# Reading a minibinder's interface with an EF-Tu-like domain

An arginine on a target loop meets an aspartate, a glutamate and a pair of tyrosines from the starting binder. The target is a translation elongation factor EFTu-like domain-containing protein from Virgisporangium, possibly just one domain of it, and the minibinder has 63 residues. Every structure here, and every gain or loss in binding, is a computational estimate rather than a measurement.

Target sequence: MRGDHAAIVVGVGLFKRRSQELFSIPEPAAPQSAGFRLVVSDVFVIAQRGTVVTGTVEAGVLAMGARVTIERAGRPPLTAEVAAIEMVRRTVRSAAAGDSIGLLFKGLARGEVTAGDVVRT

Starting binder: QTIIVETSDGIYVLDGEVEVTDPDGETYYEATFRREADNALANAEAYYDPDDELVIQFPPWRQ

A model of the two together, with the target as the first chain:
């Protein structure tokens, strides 16, 4: 059972405040999240919590709190902060190539991301 | 704790969960969601994280 699921993690740890309201949180350069690439498989919106995108990491490493670019076909790219990284039955602080994960974004509406979009740094 | 999840297949509301113990003795929950449009049911695994928040996982076959 365990490890057989390319499970989509929906849900989050406790988020008392929006990280984006802090606005001055430094955007990581290369050391914490470099070369990250994930193609979005599914999108879920959890009311009052945020939007989760799922996929398998194709390349690079991503740490919680990193700012990412979401490339969207036919629309301008977005920048968003990763509020949580979820794996099967656990929350993690970082993810790397080969991992199947969910990424929680606060303040990202469901219509702003779709399957096939690319999350990268 | 009310959980509403918007998916590509519609809006699902948490309808209930039951605790399950796997063969290794670890506990988790089987959560049932109900789609608002037609009351269709979907099941997902769930667990409580260290902060006692319920984390819901939709398996890929539910999409």
């Amino acid at each position: 059972m365990r490890g057989d699921h390319a499970a989509i993690v929906v849900g989050v740890g406790l988020f008392k405040r929006r990280s984006q309201e802090l606005f001055s949180i430094p955007e990581p350069a290369a050391p914490q999240s470099a070369g990250f690439r994930l193609v979005v498989s599914d999108v879920f919106v959890i009311a009052q919590r945020g939007t989760v995108v799922t996929g398998t990491v194709e390349a690079g490493v991503l740490a919680m709190g990193a700012r990412v670019t979401i490339e969207r076909a036919g629309r301008p790219p977005l920048t968003a902060e990763v509020a949580a990284i979820e794996m099967v039955r656990r929350t993690v602080r970082s993810a790397a190539a080969g991992d199947s994960i969910g990424l929680l974004f606060k303040g990202l509406a469901r219509g702003e991301v779709t399957a096939g979009d690319v999350v990268r740094t | 704790q009310t959980i509403i999840v918007e998916t590509s297949d519609g809006i699902y509301v948490l309808d209930g969960e039951v605790e399950v113990t796997d063969p290794d003795g670890e506990t988790y929950y089987e959560a049932t969601f109900r789609r608002e449009a037609d009351n269709a049911l979907a099941n997902a695994e769930a667990y409580y994280d260290p902060d006692d928040e319920l984390v819901i996982q939709f398996p890929p076959w539910r999409q």

Each design makes one substitution in the current lead, which at first is the starting binder.

## Design 1: E6I

Problem: Binder E6, in the first strand, forms a backbone-to-backbone hydrogen bond with target V45. Does E6I hurt predicted binding?

Solution: Yes, it is predicted to hurt binding, and the variant cannot be placed reliably on the target. Isoleucine can make the same backbone bond, so the side chain is the likelier cause: an acid may suit the nearby target R110 better than a hydrocarbon does.

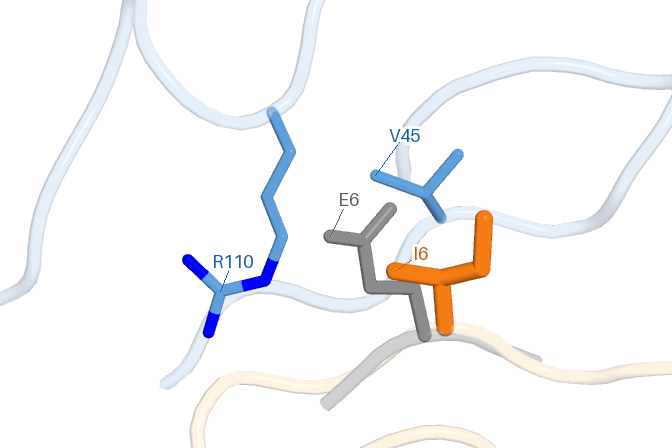
E6I beside target V45 and R110, with the old side chain gray, the new one orange and target residues blue. Each close-up shows one of several predicted models, with close polar atoms joined by dashes; the description keeps to bonds found in a majority of the models.

## Design 2: Q57E

Problem: Binder Q57, in the fifth strand, hydrogen-bonds to the backbone of target M87 and rests against V88. Can you tell whether Q57E compromises modelled binding?

Solution: Yes, modelled binding is compromised, and no dependable pose emerges. Glutamate has nearly the shape of glutamine but lacks its amide hydrogen-bond donor, which the target backbone may need as a partner.

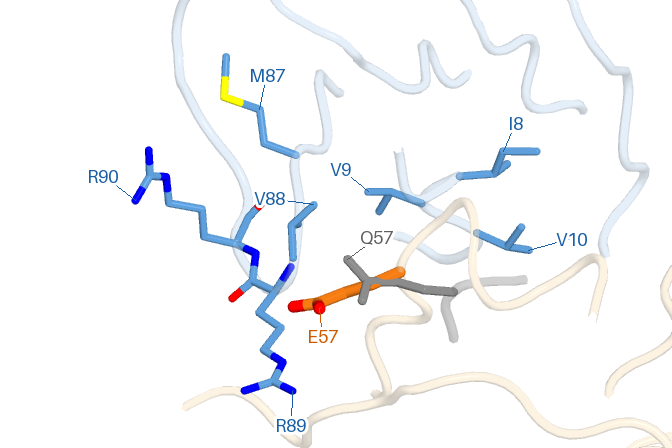
Q57E with target M87, V88, R89 and R90.

## Design 3: Y48F

Problem: Binder Y48, in the fourth strand, makes no consistent contact with the target. Would Y48F likely compromise the binder's hold?

Solution: Unlikely; the hold is predicted to tighten, and this design becomes the current lead. The pose shifts, and F48 settles against target F15 and K16. Without its hydroxyl, the ring is probably easier to bury against this loop.

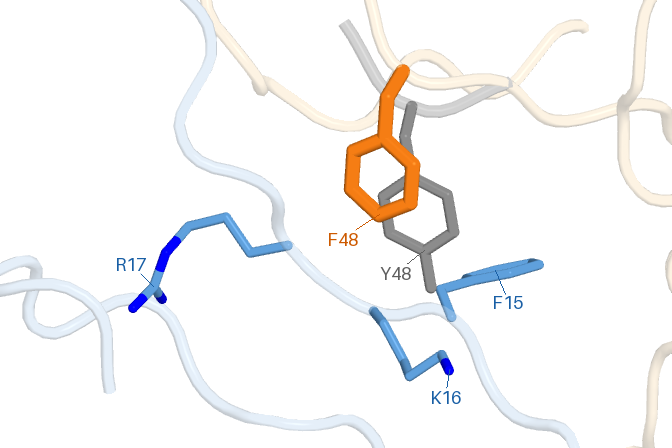
Y48F with target F15, K16 and R17.

## Design 4: Y47K

Problem: Binder Y47, in the fourth strand, lies against target R89 and R90 and hydrogen-bonds to the R90 backbone. Which is predicted to bind more tightly, the Y47K variant or the current lead?

Solution: The current lead, by a wide margin. The variant has no trustworthy pose. Lysine gives up the ring and hydroxyl and brings a positive charge toward the arginines, which probably repel it.

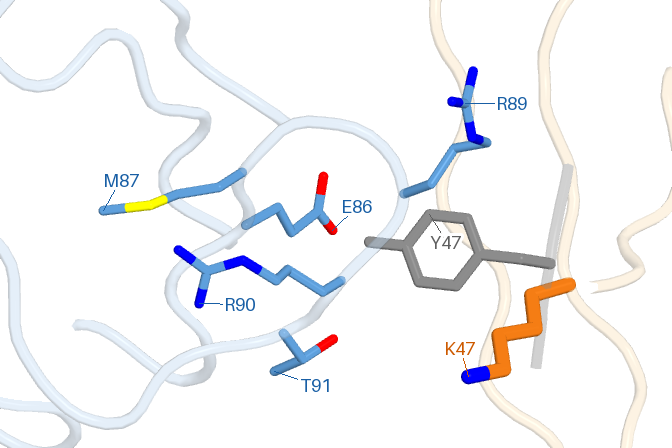
Y47K with target R89, R90 and T91.

## Design 5: E6M

Problem: In the current lead, binder E6 touches target V45 as well as pairing with its backbone. Does E6M hurt predicted binding?

Solution: Yes, predicted binding drops sharply, and the binder's position becomes uncertain. Flexible methionine and branched isoleucine both fall short here, suggesting that the missing carboxylate matters more than shape.

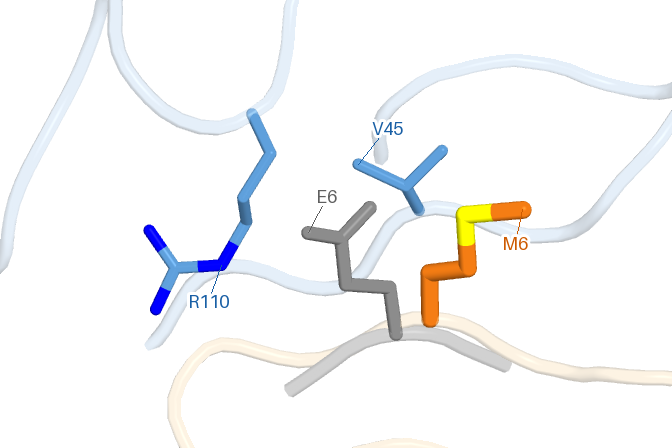
E6M with target V45 and R110.

## Design 6: F58I

Problem: Binder F58, in the loop after the fifth strand, sits against target F44. Tell me whether F58I compromises modelled binding.

Solution: It does, severely, and no convincing pose is found. Isoleucine is still hydrophobic, but it may lack the reach and flat face needed to cover the target's ring.

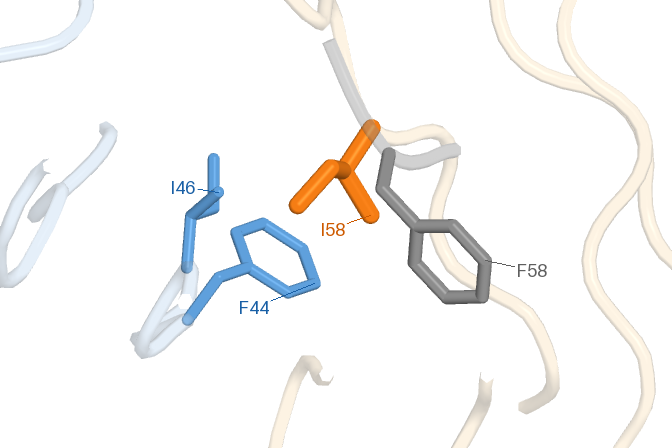
F58I with target F44 and I46.

## Design 7: I56Q

Problem: Binder I56, in the fifth strand, makes a hydrophobic contact with target I46. Would I56Q likely compromise the binder's hold?

Solution: Yes, the predicted hold is far weaker, with no reliable placement. An amide buried against isoleucine would probably lose its hydrogen bonds to water without finding replacements.

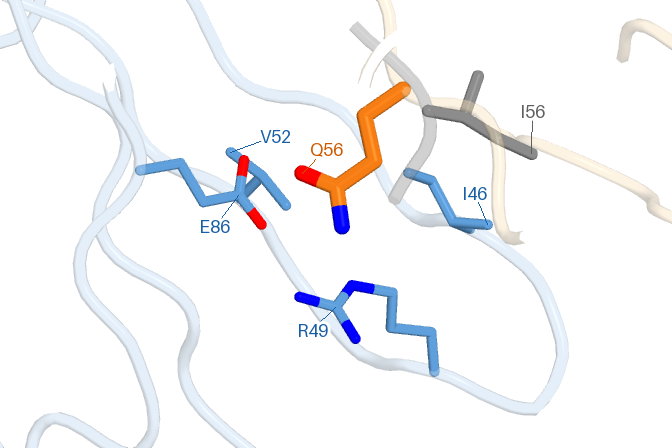
I56Q with target I46, R49, V52 and E86.

## Design 8: D49N

Problem: Binder D49, in the fourth strand, only grazes target T91. Comparing the D49N variant with the current lead, which is expected to bind more tightly?

Solution: The current lead is expected to bind much more tightly, and the variant's pose is uncertain. So light a contact does not explain this. The negative charge may support the binder's own structure or complement the arginine-rich site.

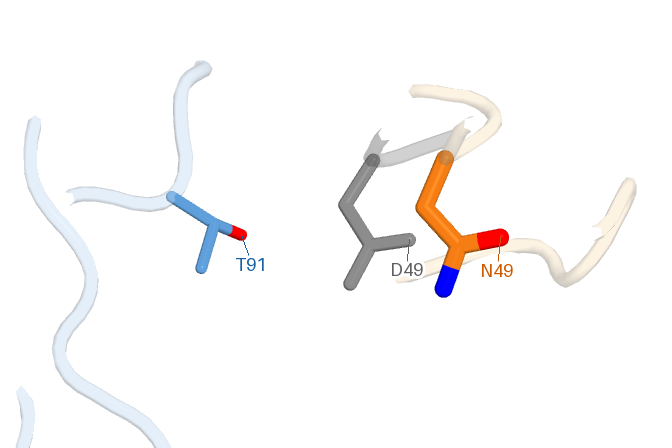
D49N with target T91.

## Design 9: W61P

Problem: Binder W61, in the C-terminal loop, spreads across target T54, E86, M87, V88, I101 and G102. Does W61P hurt predicted binding?

Solution: Yes, predicted binding weakens, and the variant finds no dependable position. Proline probably leaves uncovered much of the patch that an aromatic side chain can span, and it also constrains the backbone.

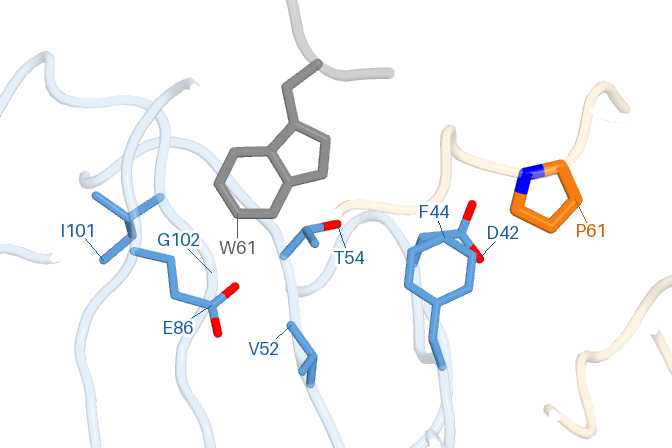
W61P with target T54, E86, I101 and G102.

## Design 10: P50L

Problem: Binder P50, in the loop between the fourth and fifth strands, has no lasting target contact. Can you tell whether P50L compromises modelled binding?

Solution: It doesn't; it strengthens modelled binding, and the current lead now carries Y48F/P50L. L50 has no lasting contact either. Elsewhere, binder Y29 gains a hydrogen bond to the backbone of target K16, while binder D22 loses its salt bridge to target R89. The benefit looks indirect, perhaps because a freer loop lets the neighboring strands adjust.

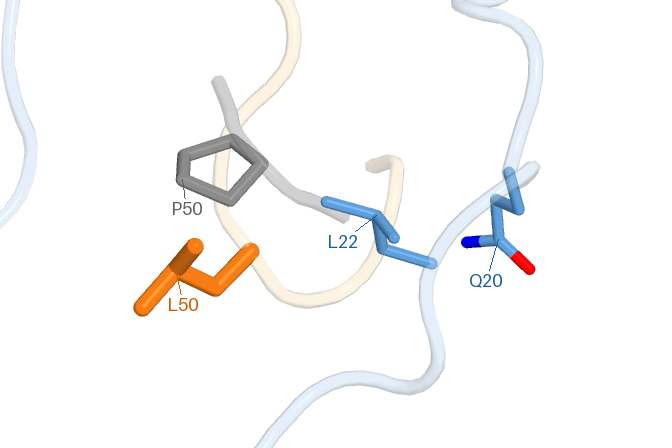
P50L with target Q20 and L22.

## Design 11: A46T

Problem: Binder A46, in the fourth strand, nestles against target F15. Would A46T likely compromise the binder's hold?

Solution: Yes, the hold is predicted to loosen greatly. T46 touches target L14 instead, and binder I3, L14 and E17 all lose contact with target F15. The larger, branched side chain probably crowds that ring out of the space alanine leaves for it.

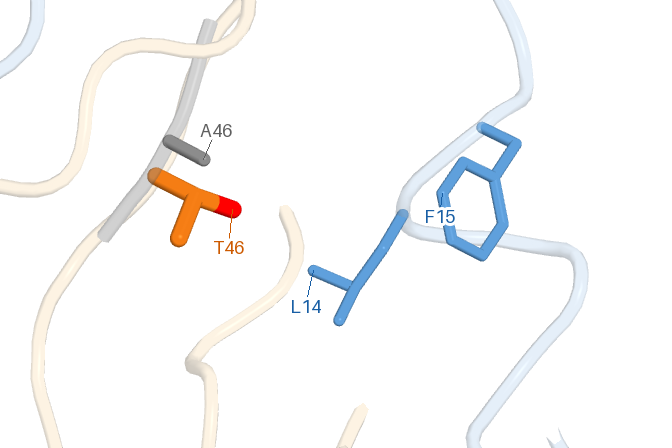
A46T with target L14 and F15.

## Design 12: F48R

Problem: Binder F48 now rests on target F15, K16 and R17. Which is predicted to bind more tightly, the F48R variant or the current lead?

Solution: The current lead has the stronger predicted binding. The pose shifts, and R48 makes no consistent contact. Binder I3 and L14 leave target F15, and binder E17 loses its hydrogen bond to the backbone of target L14, although binder D22 regains its salt bridge with target R89. Like tyrosine, arginine may be too polar here, and its charge is a poor match for target K16 and R17.

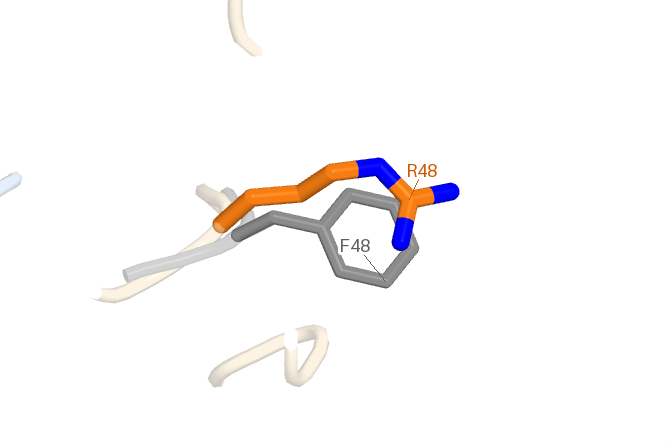
F48R, with no target residue close enough to be drawn.

## Design 13: S8T

Problem: Binder S8, in the loop after the first strand, lightly brushes target D42, V43 and R110. Does S8T hurt predicted binding?

Solution: Yes, it is predicted to hurt. T8 brushes the same residues, but binder E17 loses its hydrogen bond to the backbone of target L14, and binder F48 parts from target K16 and R17. The local contacts offer no explanation, though the extra methyl may nudge the binder's alignment.

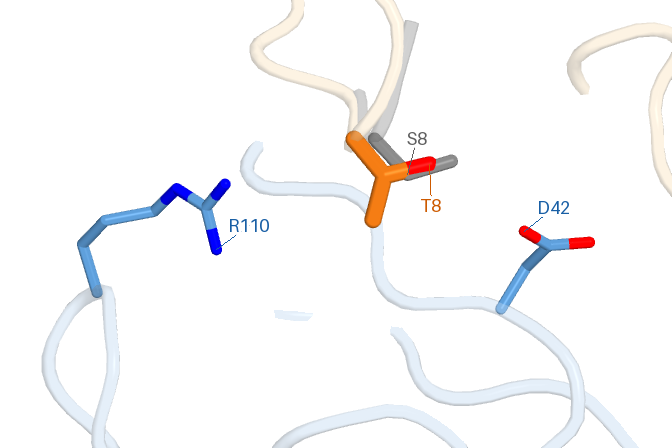
S8T with target D42 and R110.

## Design 14: Y28D

Problem: Binder Y28, in the third strand, leans on target R89. Tell me whether Y28D compromises modelled binding.

Solution: Yes, modelled binding is heavily compromised, leaving no credible pose. An acid near arginine sounds attractive, but aspartate is short and probably cannot replace the broad surface that a ring offers.

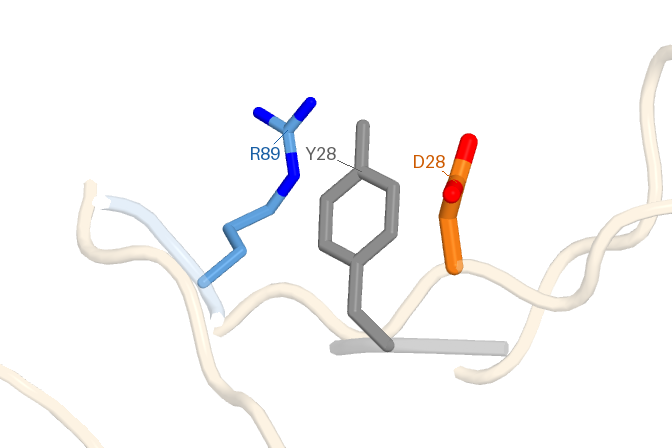
Y28D with target R89.

## Design 15: V55L

Problem: Binder V55, in the fifth strand, contacts target E86. Would V55L likely compromise the binder's hold?

Solution: Yes, a much weaker hold is predicted. L55 touches target R49 as well as E86, but binder Y47 loses its hydrogen bonds to the backbone and side chain of target T91. The extra bulk may displace Y47 from its partner.

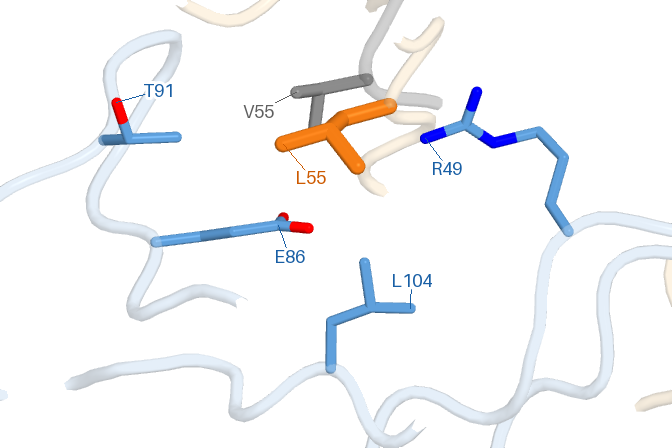
V55L with target R49, E86 and T91.

## Design 16: W61Y

Problem: In the current lead, binder W61 covers target T54, M87, V88, I101 and G102. Comparing the W61Y variant with the current lead, which is expected to bind more tightly?

Solution: The W61Y variant, by a large predicted margin, so the substitution is kept. Y61 covers much the same patch, giving up target I101 but touching and hydrogen-bonding to E86. Binder P59 also comes to rest on target F44. Tyrosine probably benefits from keeping the aromatic surface that proline lacks while adding a well-placed hydroxyl.

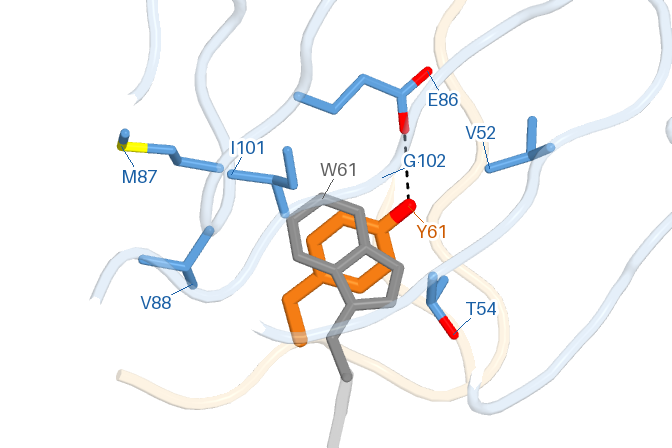
W61Y with target T54, E86, M87, V88, I101 and G102.

## What this target wants from a binder

The best design overall carries Y48F/P50L/W61Y. Its interface is modelled with confidence, and its predicted binding is far better than the starting binder's.

Final binder: QTIIVETSDGIYVLDGEVEVTDPDGETYYEATFRREADNALANAEAYFDLDDELVIQFPPYRQ

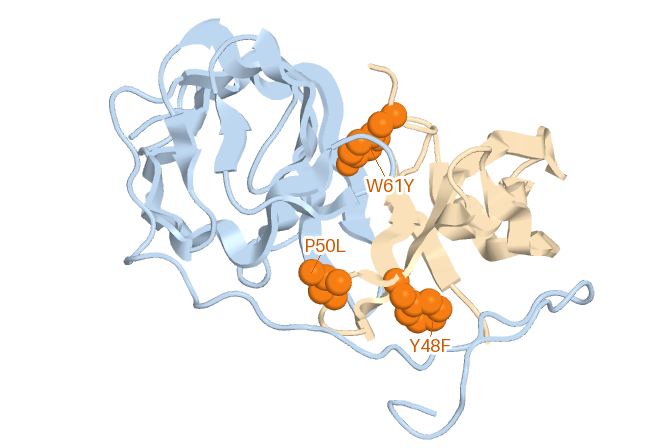
The whole final complex, with the target pale blue, the binder pale orange and the side chains that differ from the start as orange spheres.

The predictions favor a first strand whose I4 and E6 pair with the backbone of target A47 and V45. An acid is preferred at binder position 6, which in the final model forms a salt bridge with target R110. Alongside, target F44 and I46 call for nonpolar partners, including a ring at binder position 58 and isoleucine at 56.

Target F15 is best accommodated by a small A46 and a nonpolar, aromatic F48 on the binder, with leucine preferred to proline in the loop at 50. Around target R89, the predictions favor binder tyrosines at 28 and 47, a salt bridge from E45, and an amide at 57 that bonds to the target backbone. At binder position 61, they favor tyrosine, whose hydroxyl can reach target E86.

The changes they disfavor are positive charge at binder positions 47 and 48, loss of the acids at 6 and 49, a polar residue at 56, an acid at 57, loss of the rings at 28, 58 and 61, and extra bulk at 8, 46 and 55.